Designing a minibinder against a RelE/ParE family toxin

How does a small protein hold on to a surface where long, charged arginine side chains stand among small and greasy residues? Nonpolar groups gain from being buried, while charged groups resist leaving water unless they find a partner, and a binder has to accommodate both. That is the problem posed by this largely helical site on a type II toxin-antitoxin system RelE/ParE family toxin from an uncultured Sphingomonas species.

The target sequence: MSGSDEYGIAFTPAARGDLREIARFMAGVRGNDDATALVRSINDHVMALRTFPLRGAVPEEAHDMQNRSFRQLVHLDYQIVYTVAAKTVVVLLIADGRRDMQALLHERGLALDLAPDP

The starting binder, 68 residues long: ENFVVIPFFPIENGEPAVEFELWRLNDDGEDELVAEKVVIVPKGASPAEIKKLEKEFKKEALKELKKR

Modelled complex:
Amino acid sequence: MSGSDEYGIAFTPAARGDLREIARFMAGVRGNDDATALVRSINDHVMALRTFPLRGAVPEEAHDMQNRSFRQLVHLDYQIVYTVAAKTVVVLLIADGRRDMQALLHERGLALDLAPDP
Amino acid sequence: ENFVVIPFFPIENGEPAVEFELWRLNDDGEDELVAEKVVIVPKGASPAEIKKLEKEFKKEALKELKKR
């Protein structure tokens, strides 16, 4: 089994934009110190995926089949959606949890890969 | 004065790295990338080690900006 492996972490261009937008919003509402702290806090949670990419992960069956399904972390009011490909955690989307996550996934072409048919 | 560091974790030449971006946030929405640095990290670098690199990057980048 994979022993002392560490996973790479990548942010898609859209996810990078999400993080910048979150930082800008928080800076406007609570100031730059709070924005920096929030960004750092989100990144700390993402970095934990380097050693625990599949914590709360789907069964091994998903790894064999349509494990293109994304996983998510919830941190404060934010959902961090990611997928695991090879030895890399790919962060796809970071959004306030009050937003319609299904609509956001659809808008980004990340609509439910668990539903192969309409 | 209104600076945020955003880290990313690319693979650089087959090795894990951390990429730091220092952004100046402007009230008019025209945010500016002020500095960027990619650091190769040893295998098994802890989150604490990455955070230390982040703080050093921010400190050095801000000092370089203010020397002008």

All structures here are computed, and each change in binding reflects how a structure prediction model rates that variant's interface, with nothing measured. Every edit is made to the binder, and each design is compared with the baseline, the best design up to that point.

Design 1. Q: Binder P7, in the first strand, rests against target N43, while I11, further along, only grazes target G8. What happens with P to M at position 7 and I to E at position 11? A: The pair comes out ahead in the prediction and becomes the baseline. M7 lies against target R40 and makes a backbone hydrogen bond to target N43, while E11 still only grazes G8. Replacing proline frees a backbone NH, and methionine can reach along an arginine's carbon chain. Both may help, but the edits arrive together, so neither can claim the gain.

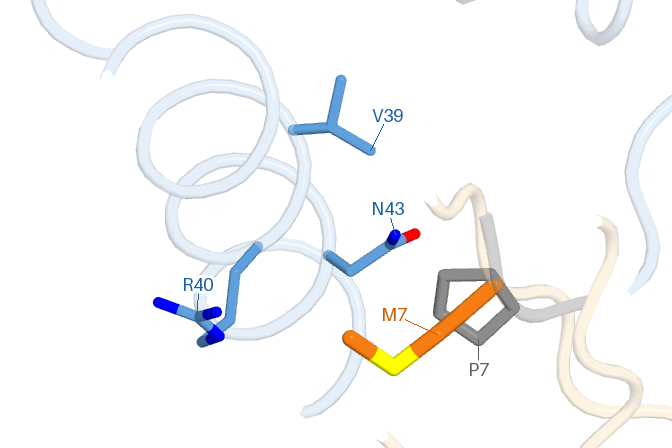
P to M at position 7, with the old side chain in gray, the new one in orange, and target V39, R40 and N43 in blue. The close-ups each come from a single predicted structure, whose polar contacts are dashed; a bond that most other predictions lack is treated as absent in the text.

Design 2. Q: Binder G29 sits in a loop, just brushing target R24. What does G to Q at position 29 do? A: The prediction is about level, and the baseline stays. Q29 finds no lasting partner, although elsewhere binder N2 gains a hydrogen bond to target N32 and binder F9 meets target I9. The glutamine probably remains in water, where its amide is already satisfied.

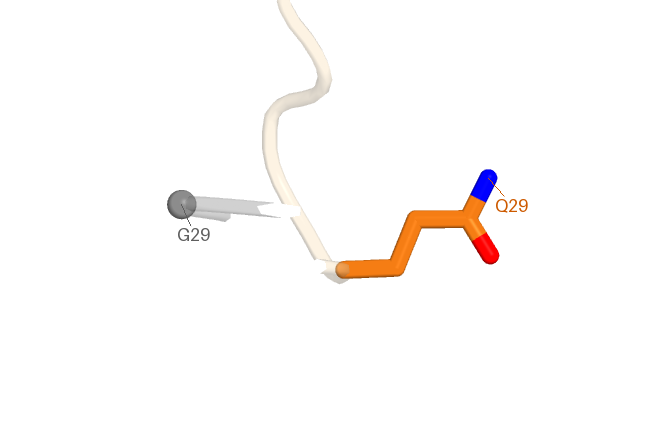
G to Q at position 29, with the old binder laid onto the new pose and no target residue near enough to draw.

Design 3. Q: In the first strand, binder V4 nestles against target A35 and T36. How does V to S at position 4 fare? A: It comes out behind in the prediction and is dropped. S4 makes a hydrogen bond to target N32 in place of that packing, and binder N26 loses its backbone hydrogen bond to target R24. Serine could make a similar bond with water, so the new one is probably poor payment for the lost nonpolar contact.

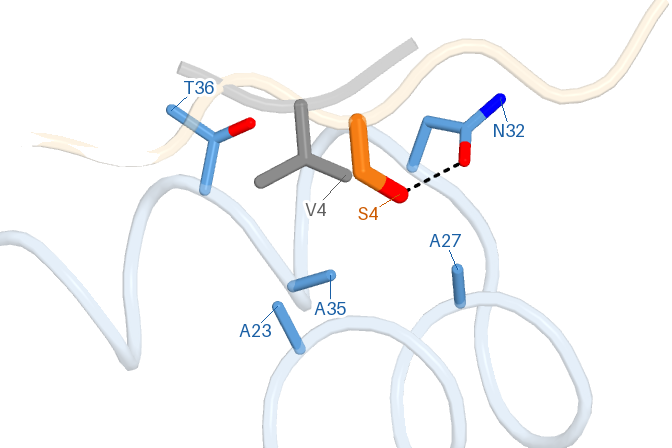
V to S at position 4, shown with target A23, A27, N32, A35 and T36.

Design 4. Q: Binder L25, in a loop, leans on target A23 and R24. What follows from L to I at position 25? A: Predicted binding hardly moves, so leucine stays. I25 leans on target A27 instead, and the salt bridge from binder E21 to target R16 lapses. The two isomers seem to trade one nonpolar contact for another of similar worth.

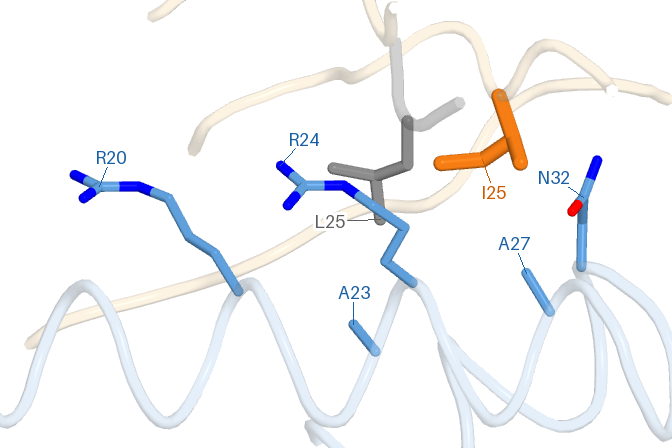
L to I at position 25, shown with target R20, A23, R24, A27 and N32.

Design 5. Q: From the second strand, binder E21 forms a salt bridge with target R16. What comes of E to F at position 21? A: This design falls behind in the prediction and is set aside. The model cannot place the binder with confidence, so there are no new contacts to trust. Design 4 loses the same bridge at no evident cost, so the trouble may lie more broadly in putting a bulky, uncharged ring where an acid faces the target's arginines.

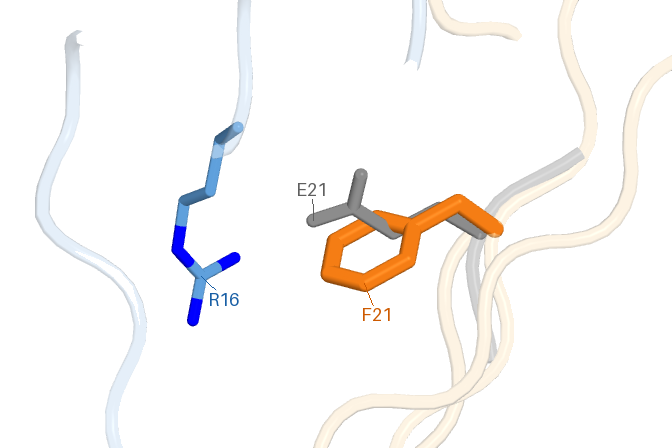
E to F at position 21, with the variant laid onto the earlier design's pose beside target R16.

Design 6. Q: In the first strand, binder F8 lies against target F11, R16 and L19, and binder F9 against target N43 and M47. What about F to S at position 8 together with F to L at position 9? A: The result is roughly a tie in the prediction, and neither edit is kept. The binder shifts its pose. S8 only skims target I9 and A10, while L9 pairs backbone to backbone with target I9 and packs against I9, M47 and R50. Binder L25 and D31 also reach target R20. The new arrangement may offset the lost rings, so the tie does not show that F8 is idle in the original pose.

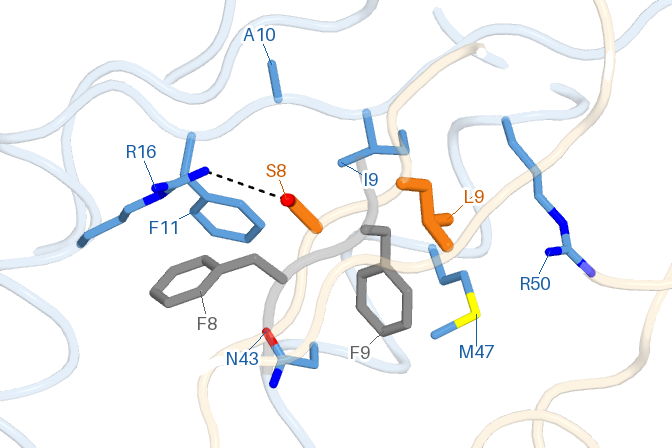
F to S at position 8 and F to L at position 9, shown with target I9, A10, F11, R16, N43, M47 and R50.

Design 7. Q: The ring of binder F8 sits among target F11, R16 and L19. What is the effect of F to R at position 8? A: The prediction puts it far behind, and phenylalanine stays. No reliable pose emerges. A likely reason is that arginine brings a positive charge into a partly greasy spot, right beside the positive charge of target R16.

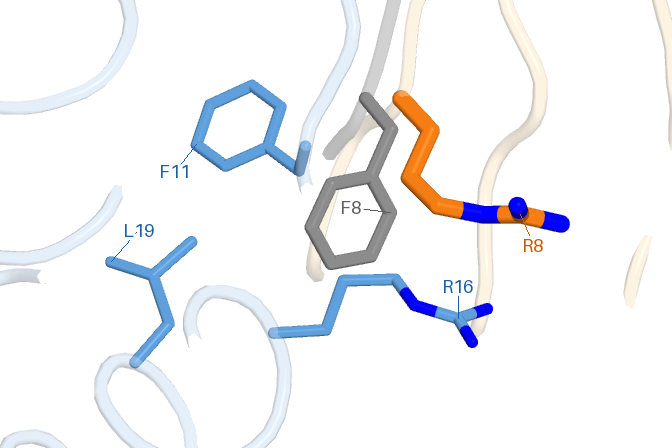
F to R at position 8, shown with target F11, R16 and L19.

Design 8. Q: Binder V5, in the first strand, makes only glancing contact with target T36 and V39. Where does V to T at position 5 leave us? A: About even in the prediction, with the baseline unchanged. T5 touches the same residues just as lightly, while contacts elsewhere are both gained and lost. Threonine has nearly valine's shape and also suits a strand, and so light a contact probably asks little of its polarity.

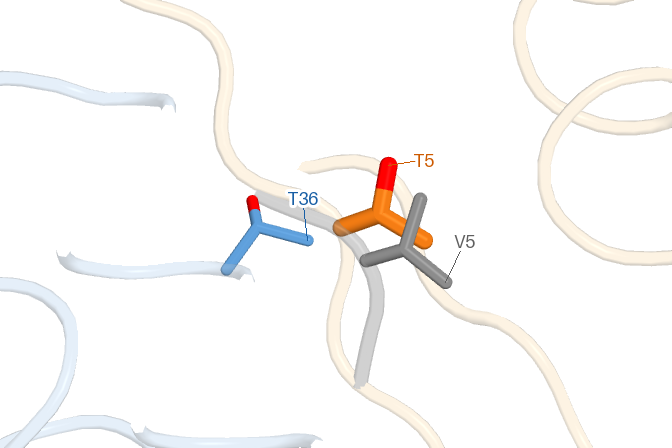
V to T at position 5, shown with target T36.

Design 9. Q: Binder G29 lies in its loop at the fringe of target R24. What does G to R at position 29 bring? A: There is no real change in the prediction, and the edit is not kept. Like glutamine before it, R29 holds no steady contact with the target. The side chain probably points into solvent, where even a positive charge matters little.

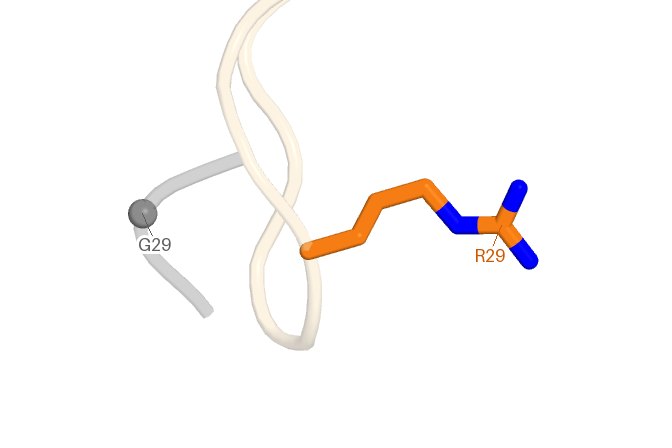
G to R at position 29, with the old binder laid onto the new pose and no target residue within drawing range.

Design 10. Q: Binder F9 rests on target N43 and M47, and binder P16, in the second strand, just reaches target R50. What happens with F to L at position 9 and P to K at position 16? A: The design draws level in the prediction, so the baseline holds. L9 fits against target I9, N43, V46 and M47, and K16 forms a salt bridge with target E6 while lying along R50. However, binder M7 leaves target R40 and binder I6 leaves target V39. Gains and losses may cancel, and leucine looks tolerable at position 9, though it is not tested alone.

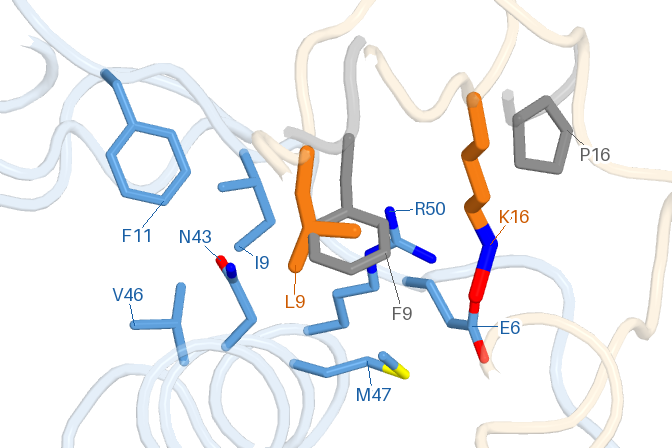
F to L at position 9 and P to K at position 16, shown with target E6, I9, F11, N43, V46, M47 and R50.

Design 11. Q: Binder V5 skims target T36 and V39. How does V to I at position 5 compare? A: It comes out neither ahead nor behind in the prediction, and valine stays. I5 makes a backbone hydrogen bond to target T36, while binder F3 loses one to target N32. Such bonds do not need a particular side chain, and valine, threonine and isoleucine, all branched near the backbone, appear to serve about equally here.

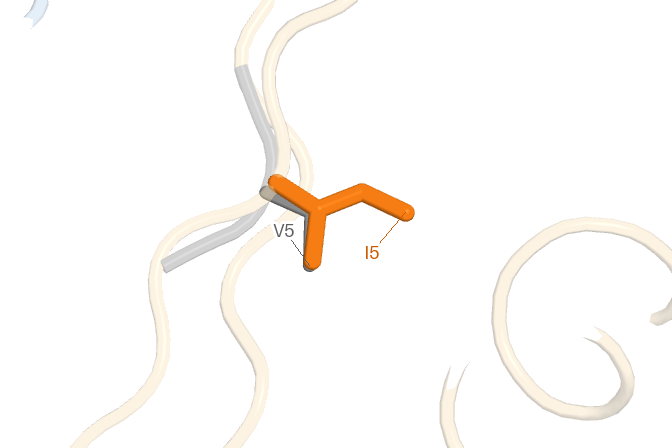
V to I at position 5, with no target residue close enough to be drawn.

Design 12. Q: Binder F8 contacts target F11, R16 and L19, and binder L25 contacts target A23 and R24. What results from F to L at position 8 with L to T at position 25? A: The pair lands behind in the prediction and is discarded. The model settles on no dependable pose. Both edits shrink a nonpolar side chain at the interface, which plausibly loosens the fit, but this design cannot divide the cost between them.

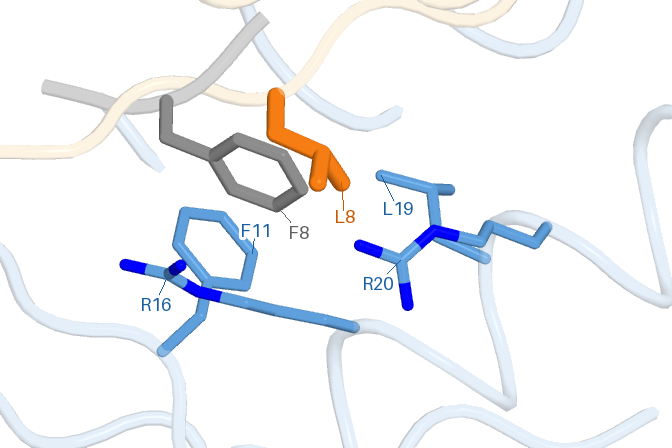
F to L at position 8, shown with target F11, R16, L19 and R20.

Design 13. Q: Binder V4 sits against target A35 and T36. What does V to L at position 4 do? A: Leucine comes out ahead in the prediction and joins the baseline. L4 packs against target A23 and N32. Along the strand, binder I6 trades target L19 for A23, binder F8 adds target R20, and binder N2 makes a hydrogen bond to target N32. Taken with the serine result, this suggests that the position rewards nonpolar reach, since a small alanine on the target leaves room for a longer side chain.

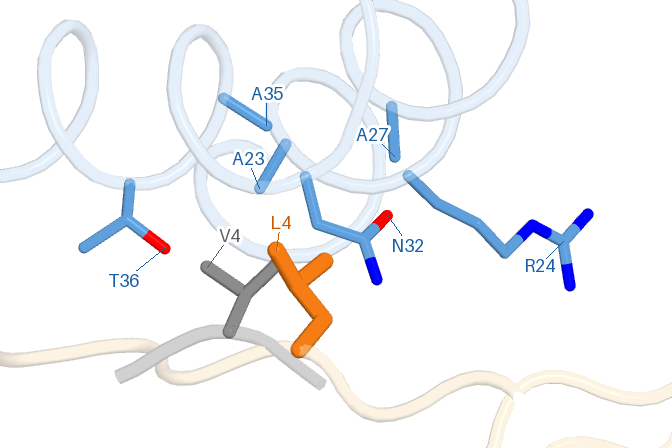
V to L at position 4, shown with target A23, R24, A27, N32, A35 and T36.

Design 14. Q: In the current baseline's second strand, binder E19 forms a salt bridge with target R16 and binder E21 with target R20. What follows from E to P at position 19 and E to F at position 21? A: In the prediction this design trails far behind, and both glutamates stay. It has no trustworthy pose. The edits strip the acidic partners from these arginines, and proline may also disturb the strand. Phenylalanine at 21 already costs something in design 5, but on a different baseline, so proline's share is uncertain.

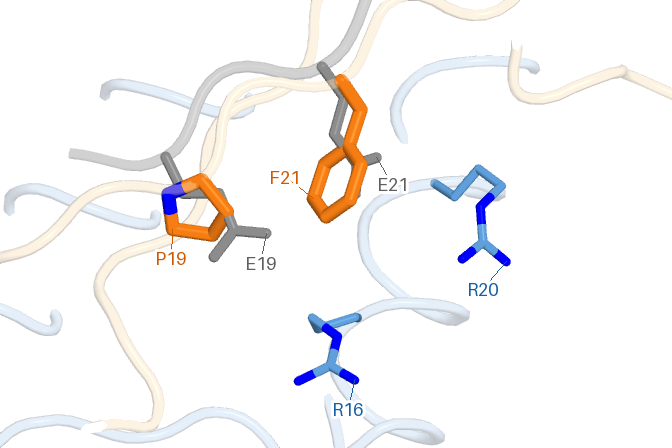
E to P at position 19 and E to F at position 21, shown with target R16 and R20.

Design 15. Q: Binder P10, in the first strand, lightly touches target I9, R16 and R50. What comes of P to I at position 10? A: It comes out far ahead in the prediction and becomes the baseline. I10 itself only brushes target I9, F11 and R16, and its binder neighbor F9 gains contact with target D44. These contacts do not explain so large a gain. One possibility lies in the backbone: proline fits poorly in a regular strand, whereas isoleucine favors one and may steady the segment carrying binder F8 and F9.

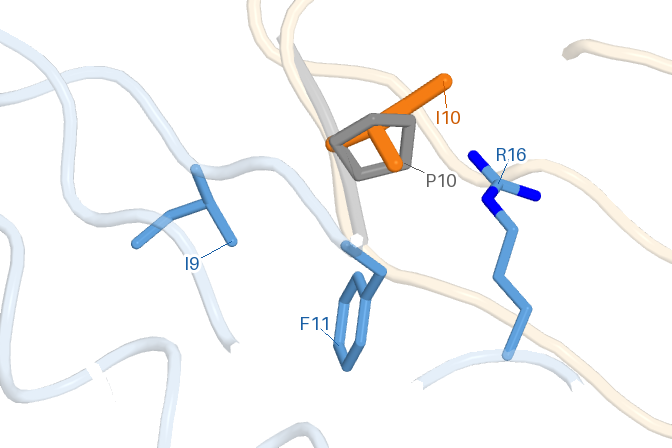
P to I at position 10, shown with target I9, F11 and R16.

Design 16. Q: Binder D31, in a loop, lies against target R24 and forms a salt bridge with it. How does D to G at position 31 fare? A: Glycine ends up behind in the prediction, so aspartate remains. G31 hardly reaches R24, and binder F9 loses its contact with target D44. The likely cost is the missing charge pair and packing, perhaps along with a floppier loop.

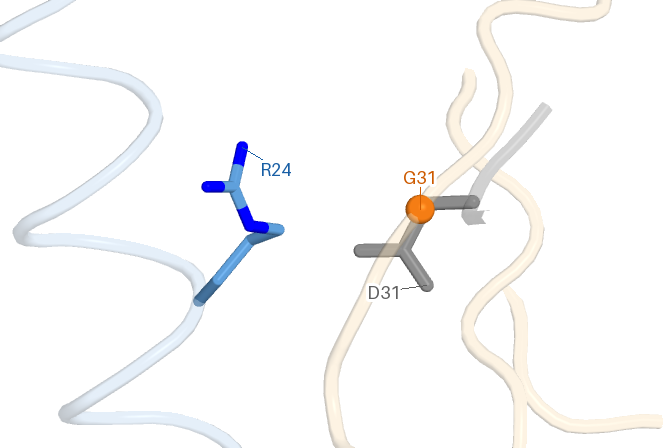
D to G at position 31, shown with target R24.

Design 17. Q: Binder F8 now contacts target F11, R16, L19 and R20. What does F to L at position 8 do on its own? A: The design comes out far behind in the prediction and is not kept. L8 still meets F11, R16 and L19 but no longer R20, and binder E21 switches its salt bridge from target R20 to R16. Being greasy is apparently not enough in this pose. A broad, flat ring probably fills the space between the target's phenylalanine and arginines better than leucine can.

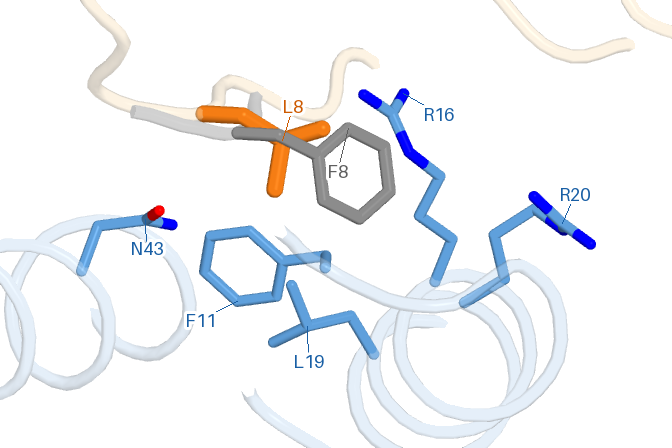
F to L at position 8, shown with target F11, R16, L19, R20 and N43.

Design 18. Q: Binder L25 and D31 both press on target R24 from loop positions, D31 with a salt bridge. What happens with L to P at position 25 and D to P at position 31? A: The prediction places the pair behind, and the baseline is retained. The pose shifts, P25 merely grazes target N32, and P31 touches R24 but has no charge to pair with it. Binder L4 also slips from target A27 toward A35. Losing the acid fits the glycine result, though the prolines may also reshape the loop, and their effects cannot be separated.

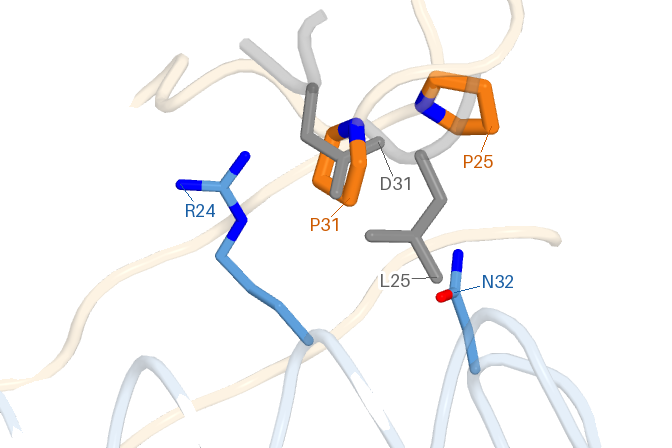
L to P at position 25 and D to P at position 31, with the old binder laid onto the new pose near target R24 and N32.

Design 19. Q: Binder V41 sits in a loop with no lasting contact to the target. What is the effect of V to I at position 41? A: The two are about level in the prediction, and valine stays. I41 just reaches target M47, and binder E11 gains a hydrogen bond to the backbone of target G8. An extra carbon at the rim probably buries too little to matter.

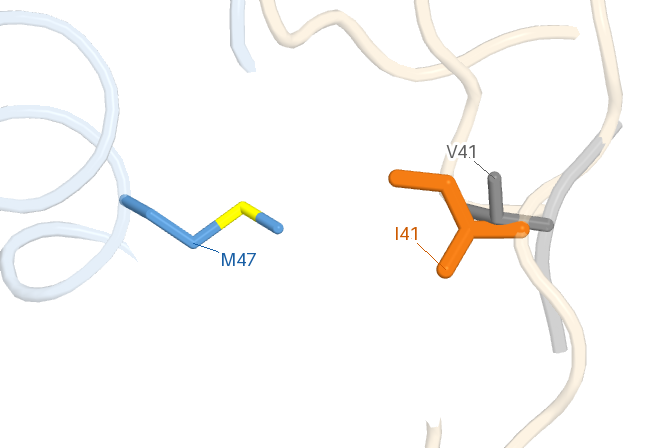
V to I at position 41, shown with target M47.

The best design overall is design 15, which comes out far ahead of the start in the prediction and has a confidently modelled interface. It carries V to L at position 4, P to M at position 7, P to I at position 10 and I to E at position 11.

Its sequence: ENFLVIMFFIEENGEPAVEFELWRLNDDGEDELVAEKVVIVPKGASPAEIKKLEKEFKKEALKELKKR

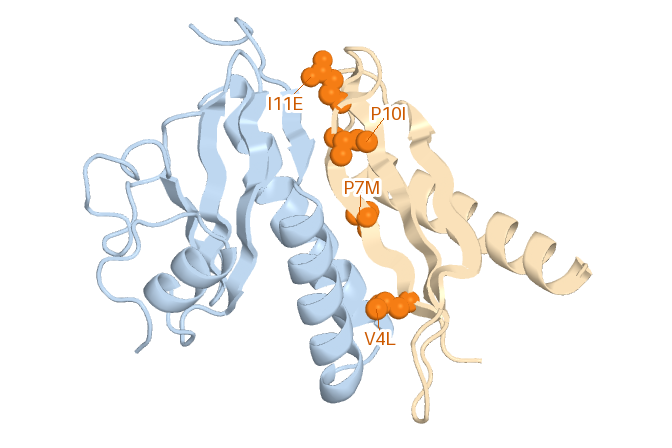
The whole final complex, with the target in pale blue, the binder in pale orange, and side chains that differ from the start as orange spheres.

What, then, does this target want? The predictions favor a binder strand laid along the site, with backbone hydrogen bonds to target N32, T36, N43 and I9, and nonpolar side chains facing the target's helices. Binder position 4 does best with leucine, reaching target A23, A27 and N32. Position 8 favors phenylalanine, set among target F11, R16, L19 and R20, and position 9 suits a large nonpolar residue against target M47. Isoleucine is strongly preferred to proline at position 10. Methionine at 7, against target R40, and glutamate at 11 are supported only as a pair.

Around that strand, the predictions favor acids facing the target's arginines: binder E19 with R16, E21 with R20, and D31 with R24. Binder E54 likewise pairs with target R40, although no design tests it. Positions 5, 29 and 41 are indifferent to the edits tried, and position 25 accepts leucine or isoleucine. The predictions argue against serine at 4, arginine or leucine at 8, and uncharged replacements for the acids at 21 and 31.